Client: How does a nanobody grip a mostly helical site where leucines and glycines lie among serines and charged side chains? My target is an LTXXQ motif family protein from Flavobacteriaceae.

Target sequence: MKKIFFSTLFLFAISNVTFAQEKKEADAKTLAKAELNELVAEITLDNSLENGLYMLLVYKHDALAKATSDNERNAVYETMKSKLDGSLTPEQLKKLKSNKKLYENLIK

Starting nanobody: QLQLVESGGGLVQAGGSMRLSCAASGTENALWIGWHRQAPGKQRELVAKINSGGTYYDDSVKGRFTISRDNTKNTVYLQMNSLKVEDTAVYYCAALTLTPDDDDYWGQGTQVTVSS

A model of the two together, with the target as the first chain:
Amino acid sequence: MKKIFFSTLFLFAISNVTFAQEKKEADAKTLAKAELNELVAEITLDNSLENGLYMLLVYKHDALAKATSDNERNAVYETMKSKLDGSLTPEQLKKLKSNKKLYENLIK
Amino acid sequence: QLQLVESGGGLVQAGGSMRLSCAASGTENALWIGWHRQAPGKQRELVAKINSGGTYYDDSVKGRFTISRDNTKNTVYLQMNSLKVEDTAVYYCAALTLTPDDDDYWGQGTQVTVSS
Repeated sequence: MKKIFFSTLFLFAISNVTFAQEKKEADAKTLAKAELNELVAEITLDNSLENGLYMLLVYKHDALAKATSDNERNAVYETMKSKLDGSLTPEQLKKLKSNKKLYENLIK
Repeated sequence: QLQLVESGGGLVQAGGSMRLSCAASGTENALWIGWHRQAPGKQRELVAKINSGGTYYDDSVKGRFTISRDNTKNTVYLQMNSLKVEDTAVYYCAALTLTPDDDDYWGQGTQVTVSS
């Protein structure tokens, strides 16, 4: 009885950890797609840039979900700002920054 | 590994032409490859860049400079025509990536001097 109960509880705990990890990954992709959709509503992007920015946004949400300190979060924000700003033309970046809420949401 | 090596700089008379070359290996992860310049006492500024979707030029060089890429030689070119004294600068080739763990890559620079 105790042996079987411990085995069942252990397997249940392992399954819950795996499910939570899969849900976090799905959430990051969903959040990134929503943010990308808002971005492409403001700025015309070619396919290569759009795909690259999608993957960068997935990285952001995944990294923020794993971060445990302000230093780790700030490092993600700095990476996002550097990569996003560098990926756009000056004209595109000016347009994006005129929507301050969207720009900040893409970085943070 | 990504490496960038500039060549083709030097001295040229105003109104003249010059072509810069950037030998770029390992650039498959780069979003943009392009040229920046830094004049004495000024900050580094973007001149032109190219990706799979097109090109971008700073307004100060539009119509005079042309960026192009030869994938068979892994080389990016900057053709500079109708050169002006204010084009005098160190020109840097750069590769900009969206990969979060990769820093952007910069060449060592090549001097362009335009004499009047």

Consultant: It must cover nonpolar surface while finding partners for the polar groups it shields from water. All structures and binding outcomes here are computed, not measured. Numbering runs sequentially along each chain, without an antibody scheme, and residues are the nanobody's unless I assign them to the target.

Client: What happens with p.Leu31Tyr in CDR1, plus p.Thr99Asp and p.Asp102Glu in CDR3?

Consultant: Predicted affinity is much higher, and this becomes the working design. Tyr31 keeps leucine's contact with target Leu49, gives up target Ser87 and adds a hydrogen bond to target Asp46. Asp99 gains a backbone hydrogen bond to target Lys83, while Glu102 preserves one. Extra negative charge may suit that lysine, but no substitution can take sole credit.

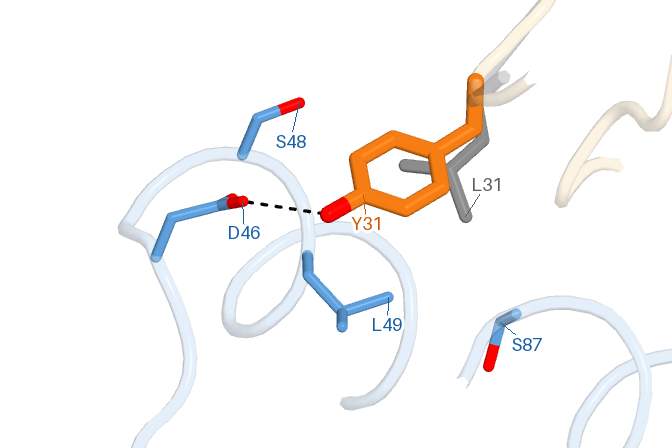
The p.Leu31Tyr site, with the old side chain gray, the new one orange, and target Asp46, Ser48, Leu49 and Ser87 blue. These views use one predicted model apiece and draw its polar contacts as dashes; the description keeps to bonds found in a majority of the models.

Client: What about p.Tyr31Phe, p.Tyr56Trp and p.Asp103Thr?

Consultant: This mutant is expected to be a weaker binder. In CDR2, Trp56 still lies against target Thr89 and Pro90 and adds a hydrogen bond to target Glu91, while position 103 stays peripheral. Phe31, lacking the hydroxyl, loses target Asp46 and shifts from target Leu49 to Ser48, which may outweigh that gain.

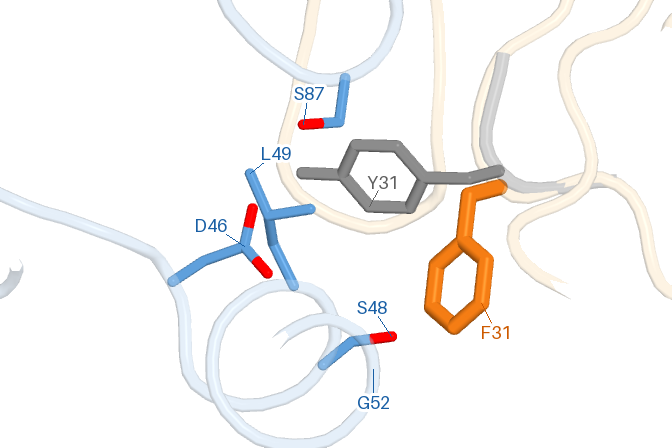
Substitution p.Tyr31Phe beside target Asp46, Ser48 and Leu49.

Client: And p.Tyr31Ser, p.Lys49Ile and p.Tyr56Ile?

Consultant: The mutant is far less likely to bind, by the model, and has no reliable placement. In the working design, Lys49 of CDR2 hydrogen-bonds to the target backbone at Gly86 and Leu88. An isoleucine side chain cannot do that, and two aromatic contacts are replaced too.

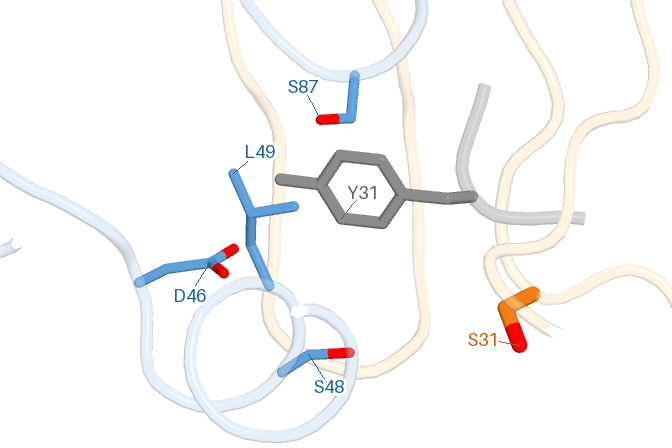
Substitution p.Tyr31Ser beside target Asp46, Leu49 and Ser87.

Client: How does p.Lys49Arg fare with p.Leu98Lys?

Consultant: The pair is predicted to be severely damaging, leaving the binding geometry uncertain. Leu98 in CDR3 rests on target Leu49 and Gly52, probably a poor place for a charge. Arginine stays positive but may not fit lysine's backbone partners.

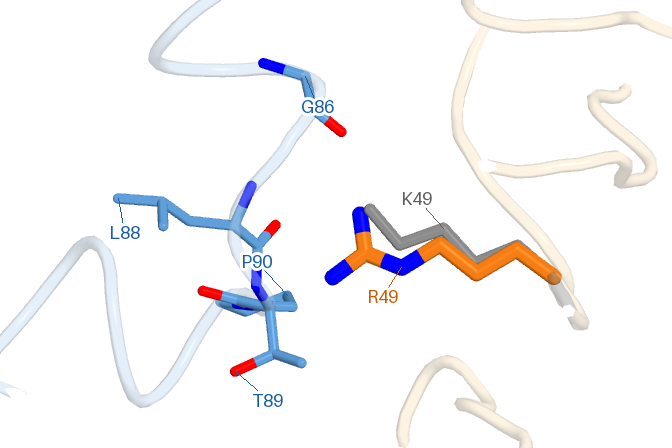
Substitution p.Lys49Arg with target Gly86, Leu88, Thr89 and Pro90.

Client: What of p.Trp32Ser, p.Leu98Tyr and p.Glu102Tyr?

Consultant: Predicted affinity is much lower, and no dependable complex emerges. Trp32 in CDR1 normally covers target Ser87 and hydrogen-bonds to its backbone. Losing that ring could be costly, though either new tyrosine might also fit badly.

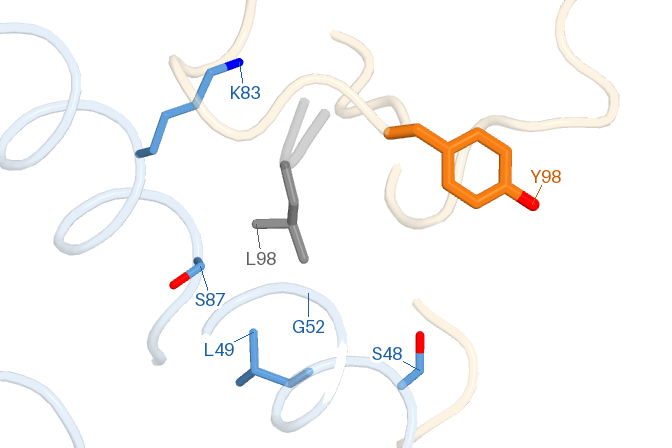
Substitution p.Leu98Tyr among target Leu49, Gly52, Lys83 and Ser87.

Client: What does p.Gly53Ala do alone?

Consultant: It is predicted to be advantageous and joins the working design. The CDR2 glycine has no lasting target contact, whereas alanine nestles against target Asp46, as Tyr31 now does too. The added methyl group plausibly fills a small gap.

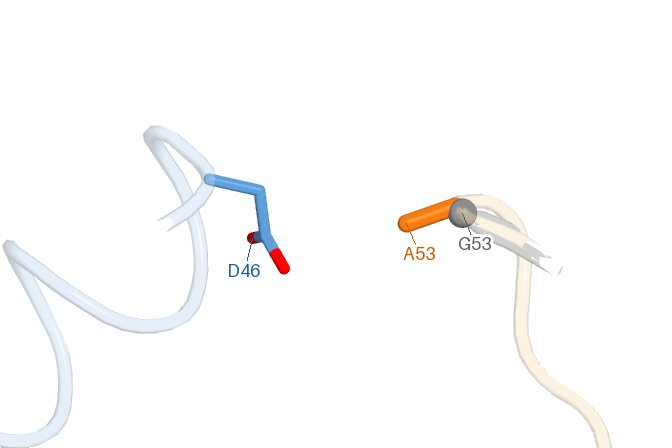
Substitution p.Gly53Ala beside target Asp46.

Client: And p.Thr97Gln with p.Leu98Ser?

Consultant: A much weaker binder is expected, with no trustworthy pose. Thr97 ordinarily makes a backbone hydrogen bond to target Lys83. Glutamine might disturb that stretch of CDR3, and serine is probably too small and polar to replace leucine against target Leu49 and Gly52.

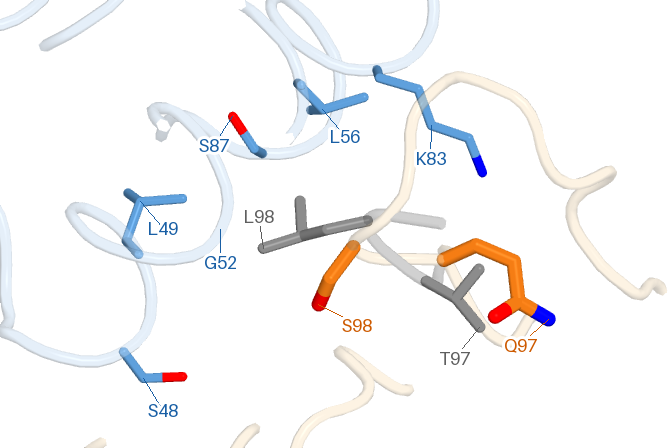
Substitutions p.Leu98Ser and p.Thr97Gln with target Leu49, Gly52 and Lys83.

Client: How about p.Tyr31Phe with p.Leu96Arg?

Consultant: By the model, binding is far less likely, and the new contacts cannot be assigned. Phenylalanine removes the hydroxyl available to target Asp46, while arginine brings a long, charged chain where Leu96 meets target Gly86. Either could be responsible.

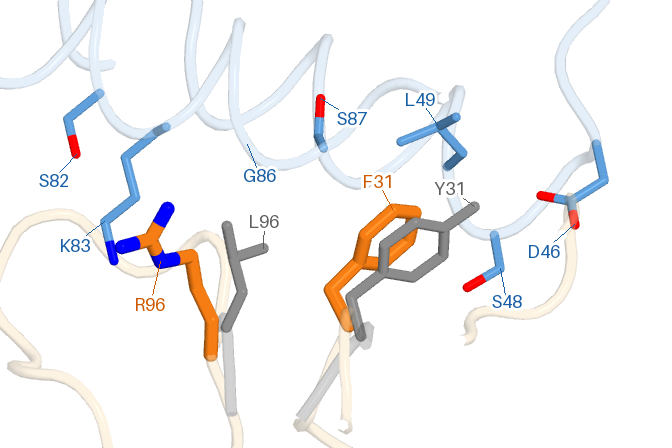
Substitutions p.Tyr31Phe and p.Leu96Arg with target Asp46, Leu49 and Gly86.

Client: What about p.Leu98Phe by itself?

Consultant: It is predicted to be tolerated, with no clear gain, so Leu98 stays. The ring keeps target Leu49 and Gly52 and also reaches target Leu53, Leu56 and Ser87. This patch apparently accepts a larger hydrophobic group without rewarding the extra contact.

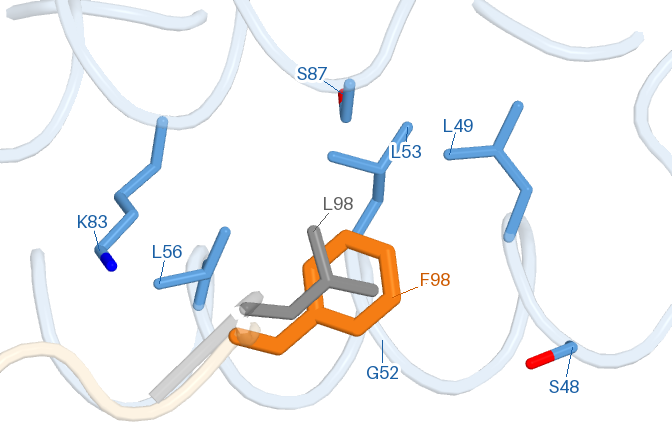
Substitution p.Leu98Phe among target Leu49, Gly52, Leu53, Leu56 and Ser87.

Client: And p.Trp32Thr with p.Asp103Glu?

Consultant: Predicted affinity drops sharply. Thr32 retains both packing and hydrogen bonding at target Ser87, and position 103 loses only a glancing contact with target Lys83. However, Tyr31 and Ala53 stop packing against target Asp46, and Leu98 leaves target Leu49. Tryptophan's bulk may help seat the neighbouring loops.

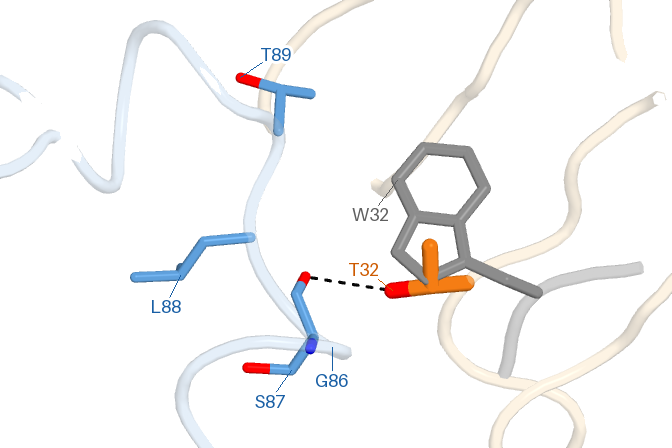
Substitution p.Trp32Thr beside target Gly86, Ser87, Leu88 and Thr89.

Client: What follows from p.Tyr56Ile and p.Leu98His?

Consultant: This mutant is expected to bind much more weakly, and its orientation is unresolved. Isoleucine removes the ring lying on target Thr89 and Pro90, and histidine brings polarity toward target Leu49. Their effects cannot be separated.

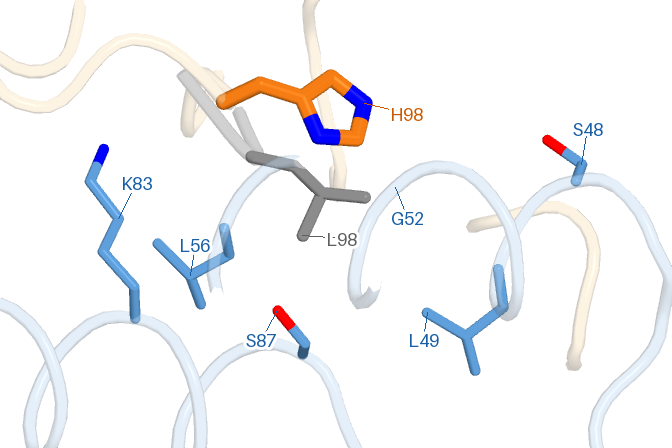
Substitution p.Leu98His among target Leu49, Gly52 and Leu56.

Client: What about p.Glu28Ser and p.Ala30Pro in CDR1?

Consultant: The mutant is more likely to bind, by the model, and becomes the working design. Neither position holds a steady target contact before or after, although Leu96 gains contact with target Ser87. Proline may stiffen the loop, but direct contacts do not explain the result.

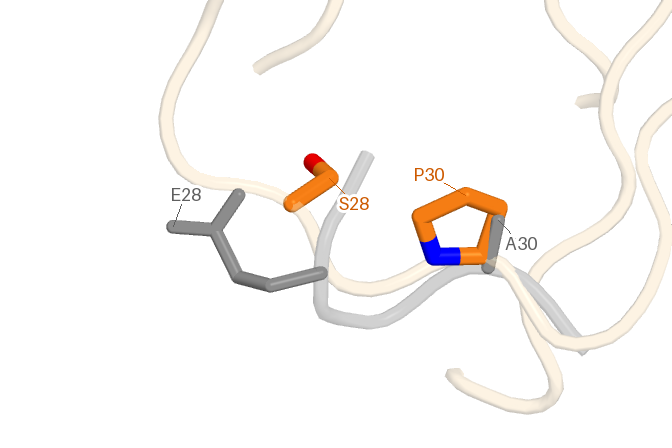
Substitutions p.Glu28Ser and p.Ala30Pro, with no target residue near enough to draw.

Client: And p.Tyr31Phe, p.Tyr56Asn and p.Leu96Asn?

Consultant: Together they are predicted to be very damaging. Phe31 loses target Asp46, Asn56 keeps target Pro90 but loses Thr89, and Asn96 only grazes target Gly86 and Ser87, which leucine covers. The cost probably combines a lost hydrogen bond with thinner packing.

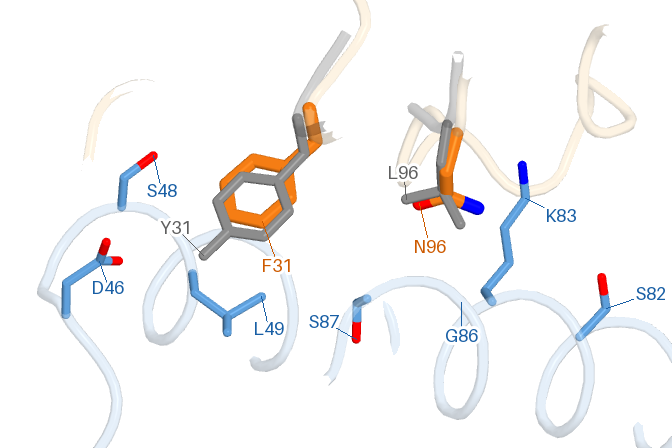
Substitutions p.Tyr31Phe and p.Leu96Asn with target Asp46, Leu49, Gly86 and Ser87.

Client: How do p.Trp32Asn and p.Leu96Tyr fare?

Consultant: Predicted affinity is far lower. Asn32 preserves the contacts with target Ser87, while Tyr96 holds only target Gly86. Tyr31 and Ala53 both lose target Asp46, and new hydrogen bonds from CDR2 apparently fail to compensate. Again, a smaller residue 32 accompanies disruption nearby.

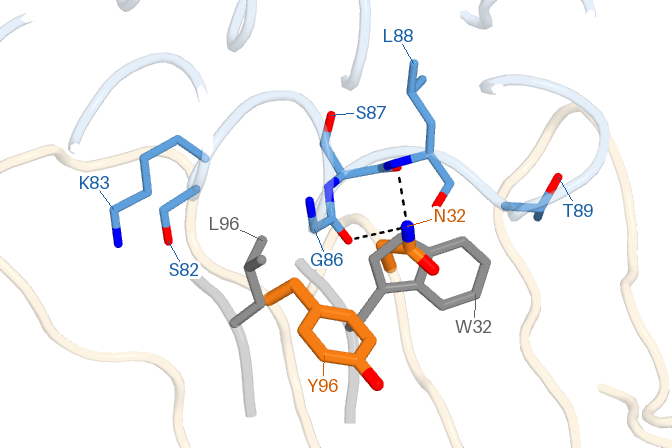
Substitutions p.Trp32Asn and p.Leu96Tyr with target Lys83, Gly86 and Ser87.

Client: What does p.Thr97Gln do on its own?

Consultant: It is predicted to be strongly damaging. The backbone hydrogen bond to target Lys83 survives, and Asp104 even gains a salt bridge to that lysine. Yet Tyr31 loses packing against target Asp46, as does Leu98 against target Leu56. Threonine's short, branched shape may help position the loop.

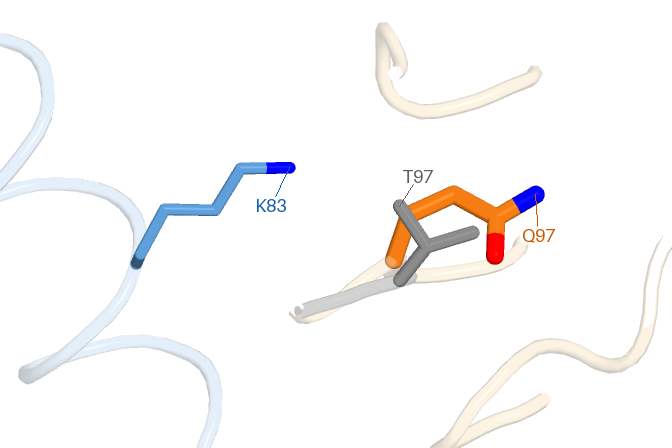
Substitution p.Thr97Gln beside target Lys83.

Client: And p.Thr97Val with p.Asp103Gly?

Consultant: Predicted affinity is essentially unchanged, so the working design stands. Val97 keeps the backbone bond to target Lys83, which Gly103 merely brushes. Valine resembles threonine in outline, suggesting that shape matters more here than the hydroxyl.

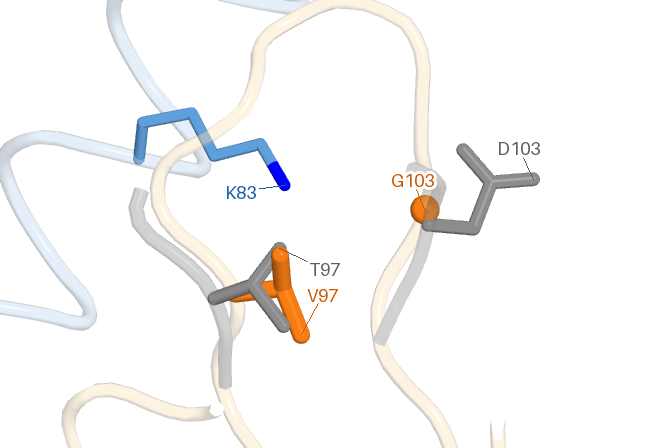
Substitutions p.Thr97Val and p.Asp103Gly beside target Lys83.

Client: What about p.Asn51Ser, p.Thr55Ala and p.Thr97Val?

Consultant: They are predicted to be tolerated, but are not carried forward. Positions 51 and 55 lack steady target contacts either way, and Val97 again holds target Lys83 through the backbone. Ser52 and the Ala53 backbone gain hydrogen bonds to target Asp46 while Leu98 loses target Leu56, perhaps an even trade.

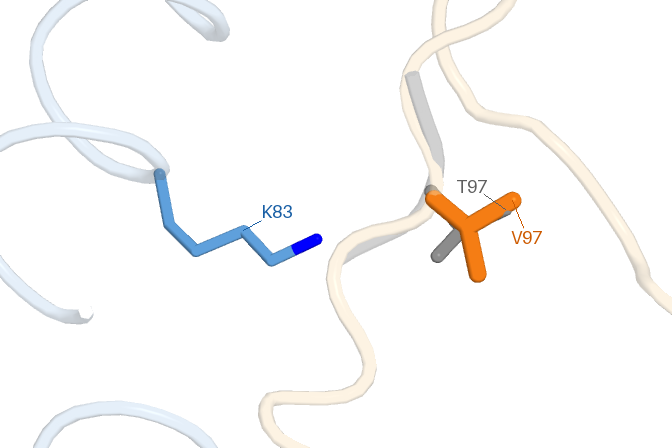
Substitution p.Thr97Val beside target Lys83.

Client: Which design comes out best overall?

Consultant: The one carrying p.Glu28Ser, p.Ala30Pro, p.Leu31Tyr, p.Gly53Ala, p.Thr99Asp and p.Asp102Glu. It is expected to be a much stronger binder than the starting nanobody, and its interface is modelled with confidence.

Final sequence: QLQLVESGGGLVQAGGSMRLSCAASGTSNPYWIGWHRQAPGKQRELVAKINSAGTYYDDSVKGRFTISRDNTKNTVYLQMNSLKVEDTAVYYCAALTLDPDEDDYWGQGTQVTVSS

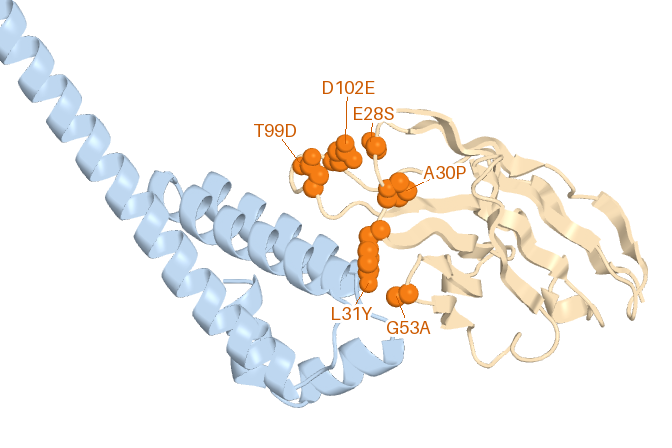
The whole final complex, with the target pale blue, the nanobody pale orange and side chains that differ from the start as orange spheres.

Client: So what does this target want from a binder?

Consultant: The predictions favor Tyr31, offering a hydroxyl to target Asp46 and a ring to target Leu49, with small Ala53 alongside. Along target Gly86 to Pro90, they favor bulky Trp32, the hydrogen-bond donor Lys49, aromatic Tyr56 and nonpolar Leu96. Apart from Ala53, these preferences are inferred from combined substitutions, as is the benefit of Ser28 with Pro30.

In CDR3, they favor a short, branched threonine or valine at 97, hydrophobic leucine or phenylalanine at 98, and backbone hydrogen bonds from 97, 99 and 102 to target Lys83. They argue against glutamine at 97 and, less directly, against shrinking Trp32, removing the Tyr31 hydroxyl or putting polar groups at 96 and 98. An added hydrogen bond or salt bridge is not expected to help if the surrounding packing loosens.